Q: A lone tyrosine stands among the arginines and glutamines of this largely helical site. The target is a DUF1845 domain-containing protein from Gammaproteobacteria, possibly just one domain of it, and the binder is a 78-residue minibinder.

Target: MAEVEARKKRKSREGDKRPISRPTFHQKLEINSLQAQRVMDRNFDRVAKALFSTDVILRIIGDRDEVNEVEEIIRNQIEKASDDIMESSNQLKKLMKDNGIEDIPGYSAPTSYSIEITSPQIAQYAHLIRSLDNLMILVDTLWLNSVLTGKQRSDATYQWQQRLLNLASKIIGMERRARNSARNKGKEKEVEREAPKQDEQEDDTENES

Starting binder: RKFSKKLLKKFDKALKKATKSDNPSDEAMDELMDALLDLQEELLDDDDDDDEDEEEADEELEKYMEMFKKVLEKRNKQ

In silico complex, binder last:
Amino acid sequence: MAEVEARKKRKSREGDKRPISRPTFHQKLEINSLQAQRVMDRNFDRVAKALFSTDVILRIIGDRDEVNEVEEIIRNQIEKASDDIMESSNQLKKLMKDNGIEDIPGYSAPTSYSIEITSPQIAQYAHLIRSLDNLMILVDTLWLNSVLTGKQRSDATYQWQQRLLNLASKIIGMERRARNSARNKGKEKEVEREAPKQDEQEDDTENES
Amino acid sequence: RKFSKKLLKKFDKALKKATKSDNPSDEAMDELMDALLDLQEELLDDDDDDDEDEEEADEELEKYMEMFKKVLEKRNKQ
């Protein structure tokens, strides 16, 4: 009885500071193209953290109009990029058909990424990157079949990387604005507890099995 | 000032290289993209406890992104 309470106190330096139990999907994402791998390597973790933090912060603020507005902006930004990728993919598939190309290449160094889905927008973003990978595969296919020149391929890859870099910047900026709004409403302590800028604690001192 | 002097110099150098021609090389484009990614990643560094000017830094990054977009647009027209 008393020993159990003492152990809780030693384990929890400031009362009940245990990590909050949150739902998480664990997925593996296989990415073939160099360009989609770059987005995964350089942007995914930062964007995923920003999306998660924004979701938490908006719940803490609790202003229904502000929550709806920010969620709509984020969803629309990701949807627009996804729609534009789909449109370009359809155009490239038509170009493949017109040139009698039916097969796509294999890749020499695909990378498998283990990701955590902790909000719907993260799942949406992961799907966007998978769509980018598929688009880059079509660009590579047309290049390997001499339908696209090396410059045409290169320009397309930079165009789409720039598009994804821009989206990442906007999402990061939205998270920053949400934090400032919470600070101005006196919620800074709650935000830092539930969505710290630095991930200092692991769920029960482990991040994965 | 939110961005480190080192990263801003890296970006300025890469931008100068990429703007010497309307058709910069893939190497020049890669260096510029990498410099942008470095700047973007610095904004996520929370070791700096000073939050002032964060919105100003976000606006500066948007300007750098626009510069890259313009370089790419000129190259794409070649």
């Amino acid at each position: 009885m008393a020993e159990v309470e003492a152990r809780k106190k030693r384990k929890s330096r400031e009362g009940d500071k245990r990590p909050i139990s949150r739902p998480t999907f664990h997925q593996k994402l296989e990415i073939n193209s160099l360009q989609a791998q770059r987005v995964m390597d350089r942007n995914f973790d930062r964007v995923a953290k920003a999306l998660f933090s924004t979701d938490v912060i908006l719940r803490i603020i609790g202003d229904r109009d502000e929550v709806n507005e920010v969620e709509e902006i984020i969803r629309n930004q990701i949807e627009k990029a996804s729609d534009d990728i789909m449109e370009s993919s359809n155009q490239l598939k038509k170009l493949m058909k017109d040139n009698g190309i039916e097969d796509i290449p294999g890749y020499s160094a695909p990378t498998s990424y283990s990701i955590e889905i902790t909000s719907p927008q993260i799942a949406q973003y992961a799907h966007l990157i998978r769509s980018l990978d598929n688009l880059m595969i079509l660009v590579d296919t047309l290049w390997l079949n001499s339908v696209l020149t090396g410059k045409q391929r290169s320009d397309a890859t930079y165009q789409w990387q720039q598009r994804l870099l821009n989206l990442a910047s906007k999402i990061i900026g939205m998270e920053r604005r949400a934090r400032n709004s919470a600070r101005n409403k006196g919620k800074e302590k709650e935000v830092e507890r539930e969505a710290p800028k630095q991930d200092e604690q692991e769920d029960d001192t482990e991040n994965e099995s | 000032r939110k961005f480190s002097k080192k990263l801003l110099k890296k970006f300025d150098k890469a931008l100068k290289k990429a703007t010497k021609s309307d058709n910069p090389s893939d190497e020049a484009m890669d260096e510029l993209m990498d410099a942008l990614l470095d700047l973007q990643e610095e904004l996520l560094d929370d070791d700096d406890d000073d939050d002032e000017d964060e919105e100003e830094a976000d606006e500066e990054l948007e300007k750098y992104m626009e510069m890259f977009k313009k370089v790419l647009e000129k190259r794409n027209k070649q």

How do they meet?

A: All structures and outcomes here are computed, not measured. The binder's helices 2 and 3 lie across the target's Y158, L165 and I172, while its acidic side chains pair with target arginines such as R42 and R176. Each trial is compared with the parent sequence, the best design so far.

Q: What does M29Y/L37Y do, in helix 2?

A: Predicted affinity decreases sharply. Position 29 leaves the target's Y158 and only grazes S154. The binder's Y37 keeps leucine's contacts and adds the target's Q161 and N43, but the binder shifts, and its D26 and D30 lose their hydrogen bonds to Y158. The bulkier rings may not fit, though neither can be blamed alone.

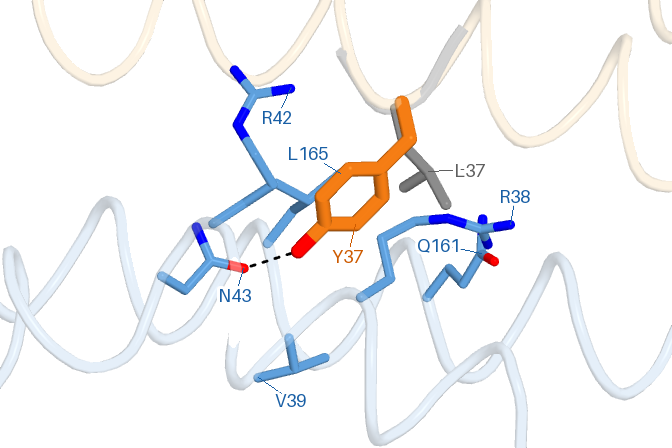
L37Y near target R38, R42, N43 and L165, with the old binder laid onto the new pose, the old side chain gray, the new one orange and target residues blue. Dashes in these pictures mark polar contacts in a single prediction; the text goes by what most predictions agree on, which may be fewer bonds.

Q: And M29Y/M33L?

A: This is predicted to weaken binding greatly. The methionines rest on the target's Y158 and Q161 in the parent sequence, but the variant has no reliable pose from which to read contacts. Suspicion falls on the recurring M29Y, although it never appears alone.

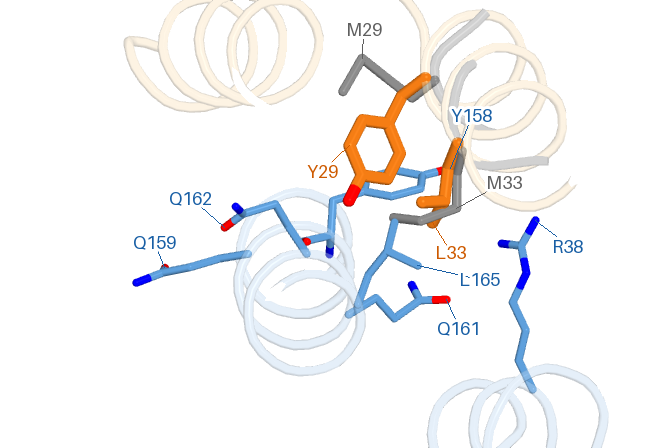
M29Y and M33L near target Y158 and Q161, with the variant laid onto the earlier pose.

Q: What about E55T/Q78Y, toward the binder's C-terminal end?

A: Predicted affinity is essentially unchanged. T55 gives up glutamate's hydrogen bond to the target's N180, which seems dispensable, and position 78 only brushes the target's K151 either way. The parent sequence stays.

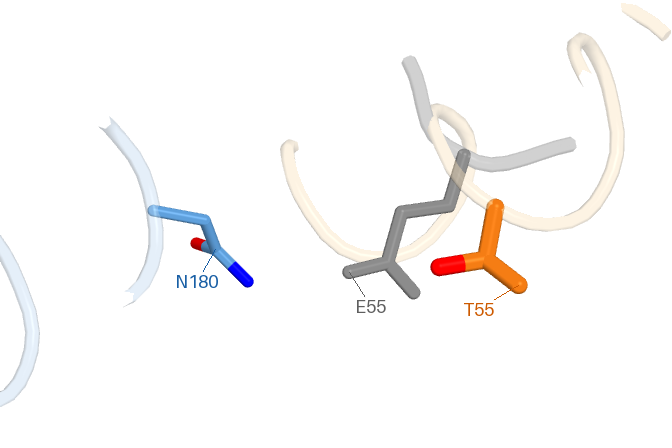
E55T beside target N180.

Q: How does E54F/D58E fare, in helix 3?

A: It is predicted to bind better, and becomes the parent sequence. F54 still lies against the target's R176 but loses glutamate's salt bridges to R176 and K197. The longer E58 switches from the target's R176 to R177, while the binder's D51 picks up R176 and N180. Less crowding of acids around R176 may help, but the swaps cannot be separated.

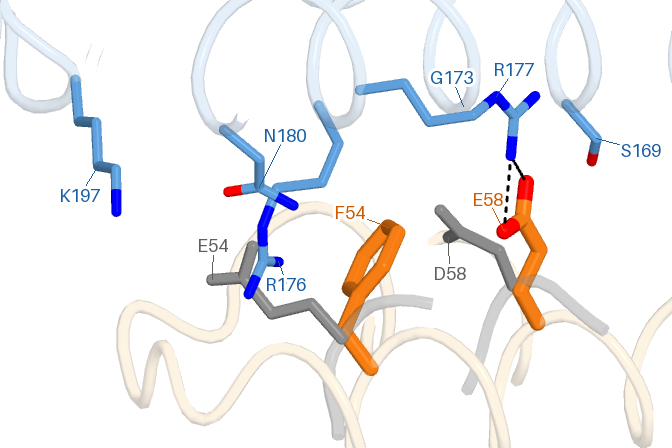
E54F and D58E near target R176, R177 and K197.

Q: What comes of L44M/M65L?

A: The pair is predicted to stabilize the complex, and both swaps carry forward. In helix 2, M44 keeps leucine's packing on the target's R46 and I172 and also reaches A168. In helix 3, L65 still covers the target's L165 and N166 and gains a backbone hydrogen bond with Q162. Both stay nonpolar, so a better fit of shapes is a plausible reason.

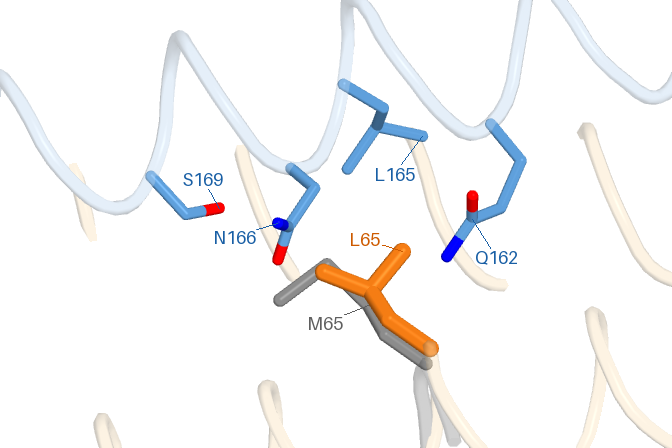
M65L near target Q162, L165 and N166.

Q: And E58K/L61F, in helix 3?

A: Predicted binding is about the same, so neither is kept. K58 loses the salt bridge to the target's R177 and lies against G173, while F61 settles on the target's S169, which leucine hardly reaches. Either the bridge matters little or the new packing offsets its loss.

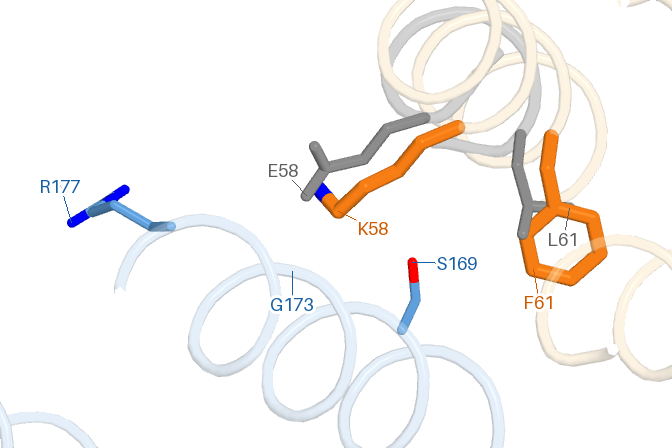
E58K and L61F near target S169, G173 and R177.

Q: What happens with L43F/N76M?

A: Predicted affinity increases, and this becomes the parent sequence. L43 has no consistent target contact, whereas F43 reaches from helix 2 to the target's S169 and I172. At the end of helix 3, M76 lies against the target's D155, which asparagine only skims. Larger nonpolar side chains probably cover more surface, outweighing lost polar contacts such as binder D34 with target R42. Either swap could be responsible.

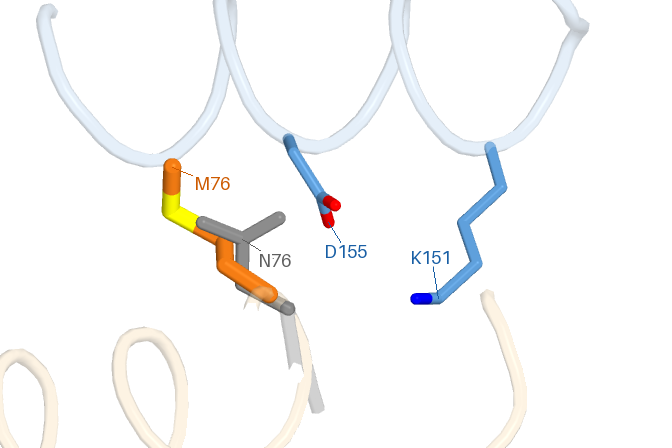
N76M near target K151 and D155.

Q: What about the charge reversals E59K/K69E?

A: They leave predicted affinity about level and are not kept. Position 59 makes no lasting target contact, and position 69 only grazes the target's Q162, before and after. Neither charge has a partner across the interface.

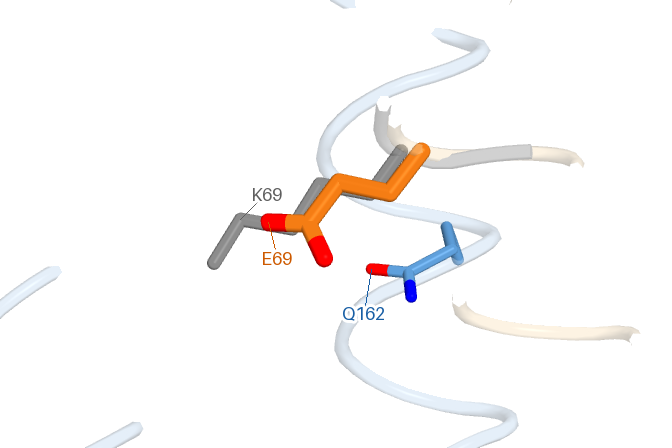
K69E beside target Q162.

Q: And L37E/D51E?

A: It is predicted to bind about as well as the parent sequence, which stays. E37 preserves leucine's packing on the target's R38, R42 and L165 and forms salt bridges with those arginines. E51, however, loses aspartate's bridges to the target's R176 and R183 and merely rests on N180. Gain and loss may cancel.

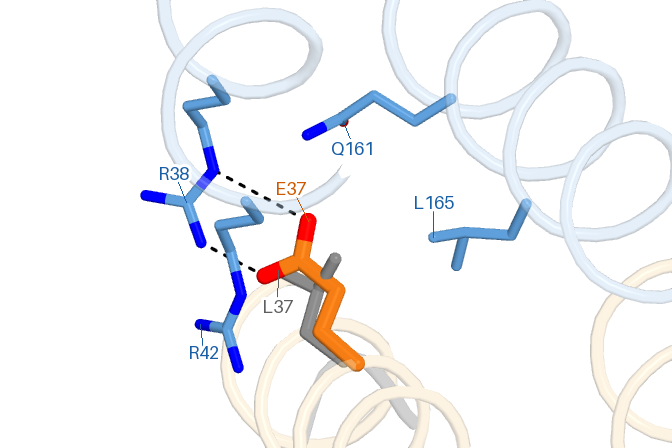
L37E near target R38, R42 and L165.

Q: What does M29F/D49E do?

A: Predicted affinity hardly moves, and the swaps are dropped. F29 sits on the target's Y158 as methionine does, so a ring alone seems unlikely to explain the M29Y results. In the loop, E49 keeps the backbone hydrogen bond with the target's R176 but loses the salt bridge to K197.

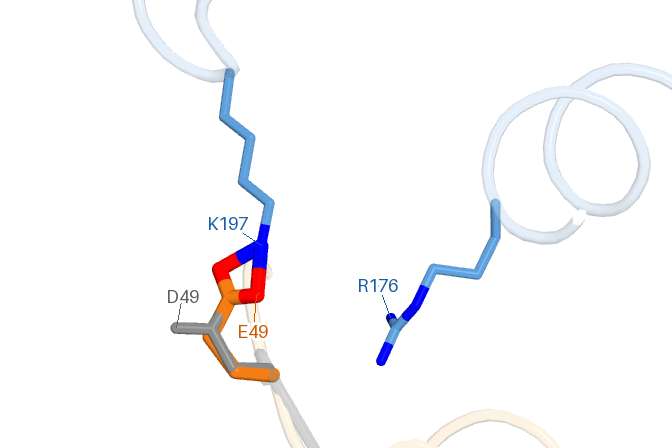
D49E near target R176 and K197.

Q: How about Q40A/F54Y?

A: The complex is predicted to be about equally stable, so neither is adopted. A40 still touches the target's L165, without glutamine's hydrogen bond to its backbone. Y54 stays on the target's R176 but leaves I172 and G173, which F54 covers in this parent sequence. Those contacts appear expendable.

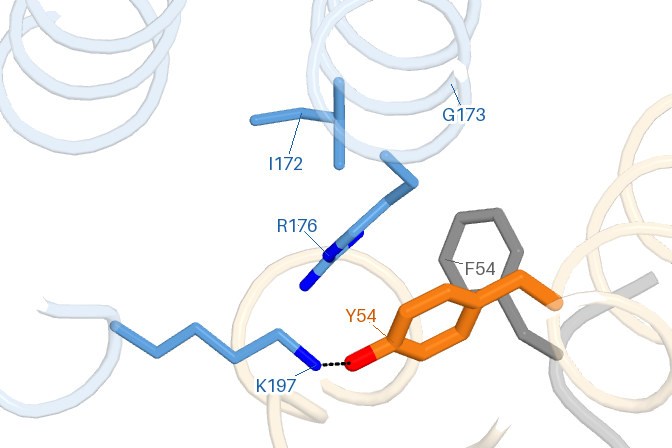
F54Y near target I172, G173 and R176.

Q: And D34E/E66D?

A: There is no real change in predicted binding, and the parent sequence stands. D34 only brushes the target's R38, while the longer E34 forms a salt bridge with R42. Position 66 stays on the fringe of the target's Q162. The binder's D38 and E41 already pair with R42, so another acid may add little.

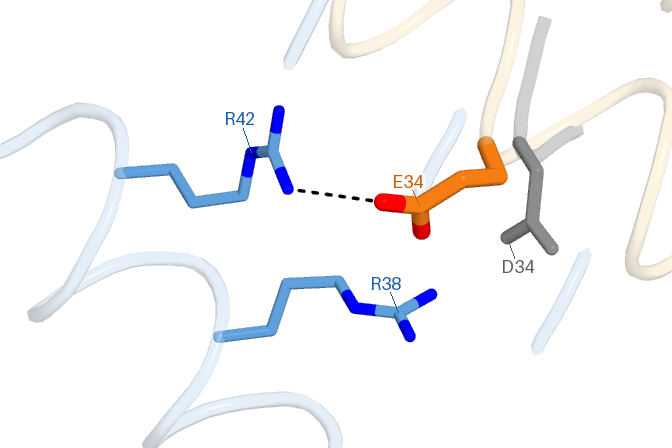
D34E near target R38 and R42.

Q: What follows from R75W/M76N, at the end of helix 3?

A: It is predicted to destabilize the complex and is discarded. W75 spreads over the target's K151, S154, D155 and Y158 and removes a like charge near K151, but loses arginine's salt bridge to D155. N76 still touches that aspartate. The lost bridge is a plausible cause, though giving up methionine may also contribute.

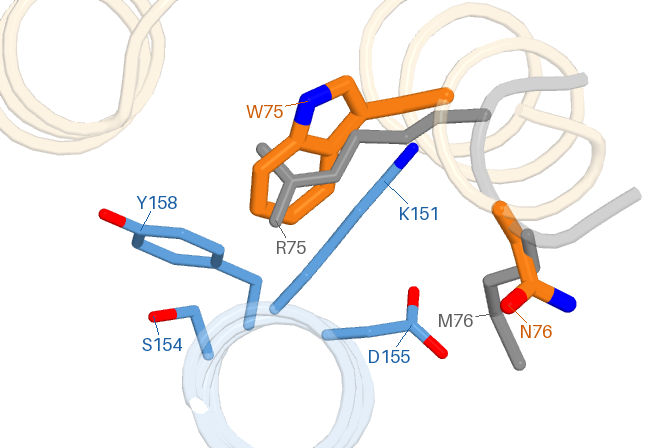
R75W and M76N near target K151, S154, D155 and Y158.

Q: And F54Q/E66Q?

A: Predicted affinity holds roughly steady, and neither is kept. Q54 retains the target's R176 but not I172 or G173, while Q66 only skims the target's Q162 and N166. Since phenylalanine, tyrosine and glutamine all serve at position 54, any benefit there may come from removing the acid more than from adding a ring.

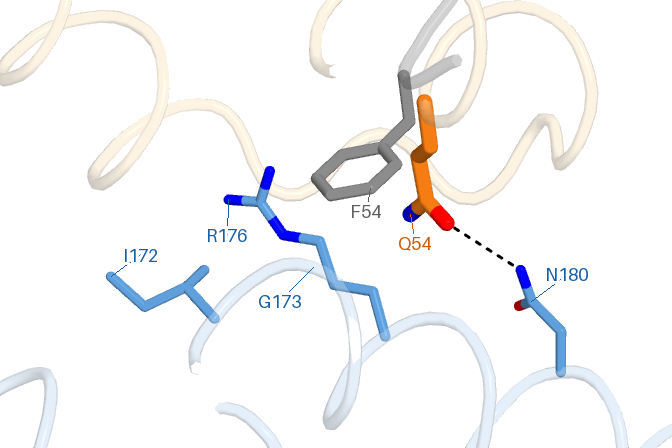
F54Q near target I172, G173 and R176.

Q: What about E66D/L72I?

A: It is predicted to bind much like the parent sequence, which remains. I72 keeps the target's Y158 and Q159 and trades D155 for Q162, apparently an even exchange between similar nonpolar side chains. D66 again has little contact.

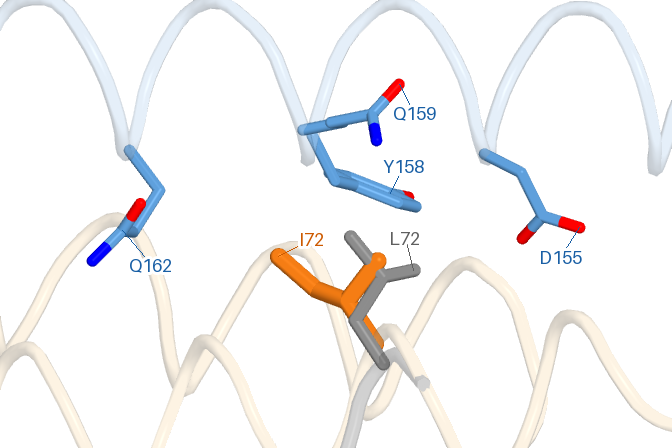
L72I near target D155, Y158, Q159 and Q162.

Q: Which design is best overall?

A: The one carrying L43F/L44M/E54F/D58E/M65L/N76M. It is predicted to bind far better than the starting binder, with a confidently modelled interface.

Final binder: RKFSKKLLKKFDKALKKATKSDNPSDEAMDELMDALLDLQEEFMDDDDDDDEDFEEAEEELEKYLEMFKKVLEKRMKQ

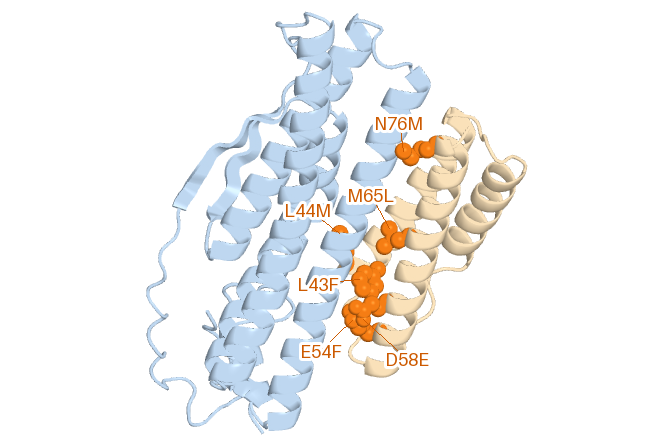
The final complex, with the target pale blue, the binder pale orange and side chains that differ from the start as orange spheres.

Q: What does this target want from a binder?

A: The predictions favor nonpolar cover along the target's long helix. Binder M29, F68 and L72 meet Y158, binder L36, L37 and L65 meet L165, and binder F43 and M44 meet I172. Position 54 does well with an uncharged side chain against the target's R176.

Around that core, they favor acids facing arginines: binder D38 and E41 at R42, and D51 at R176 and R183. Binder E58 pairs with R177 but seems replaceable. The target's D155 is best served by binder R75 with M76 alongside, and binder D26 and D30 supply hydrogen bonds around Y158.

The combinations to avoid are tyrosine at binder position 29 with L37Y or M33L, and the loss of R75 and M76 together. Extra salt bridges near the target's R42, and charge changes at peripheral binder positions 59, 66 and 69, bring no predicted gain in the pairs tried.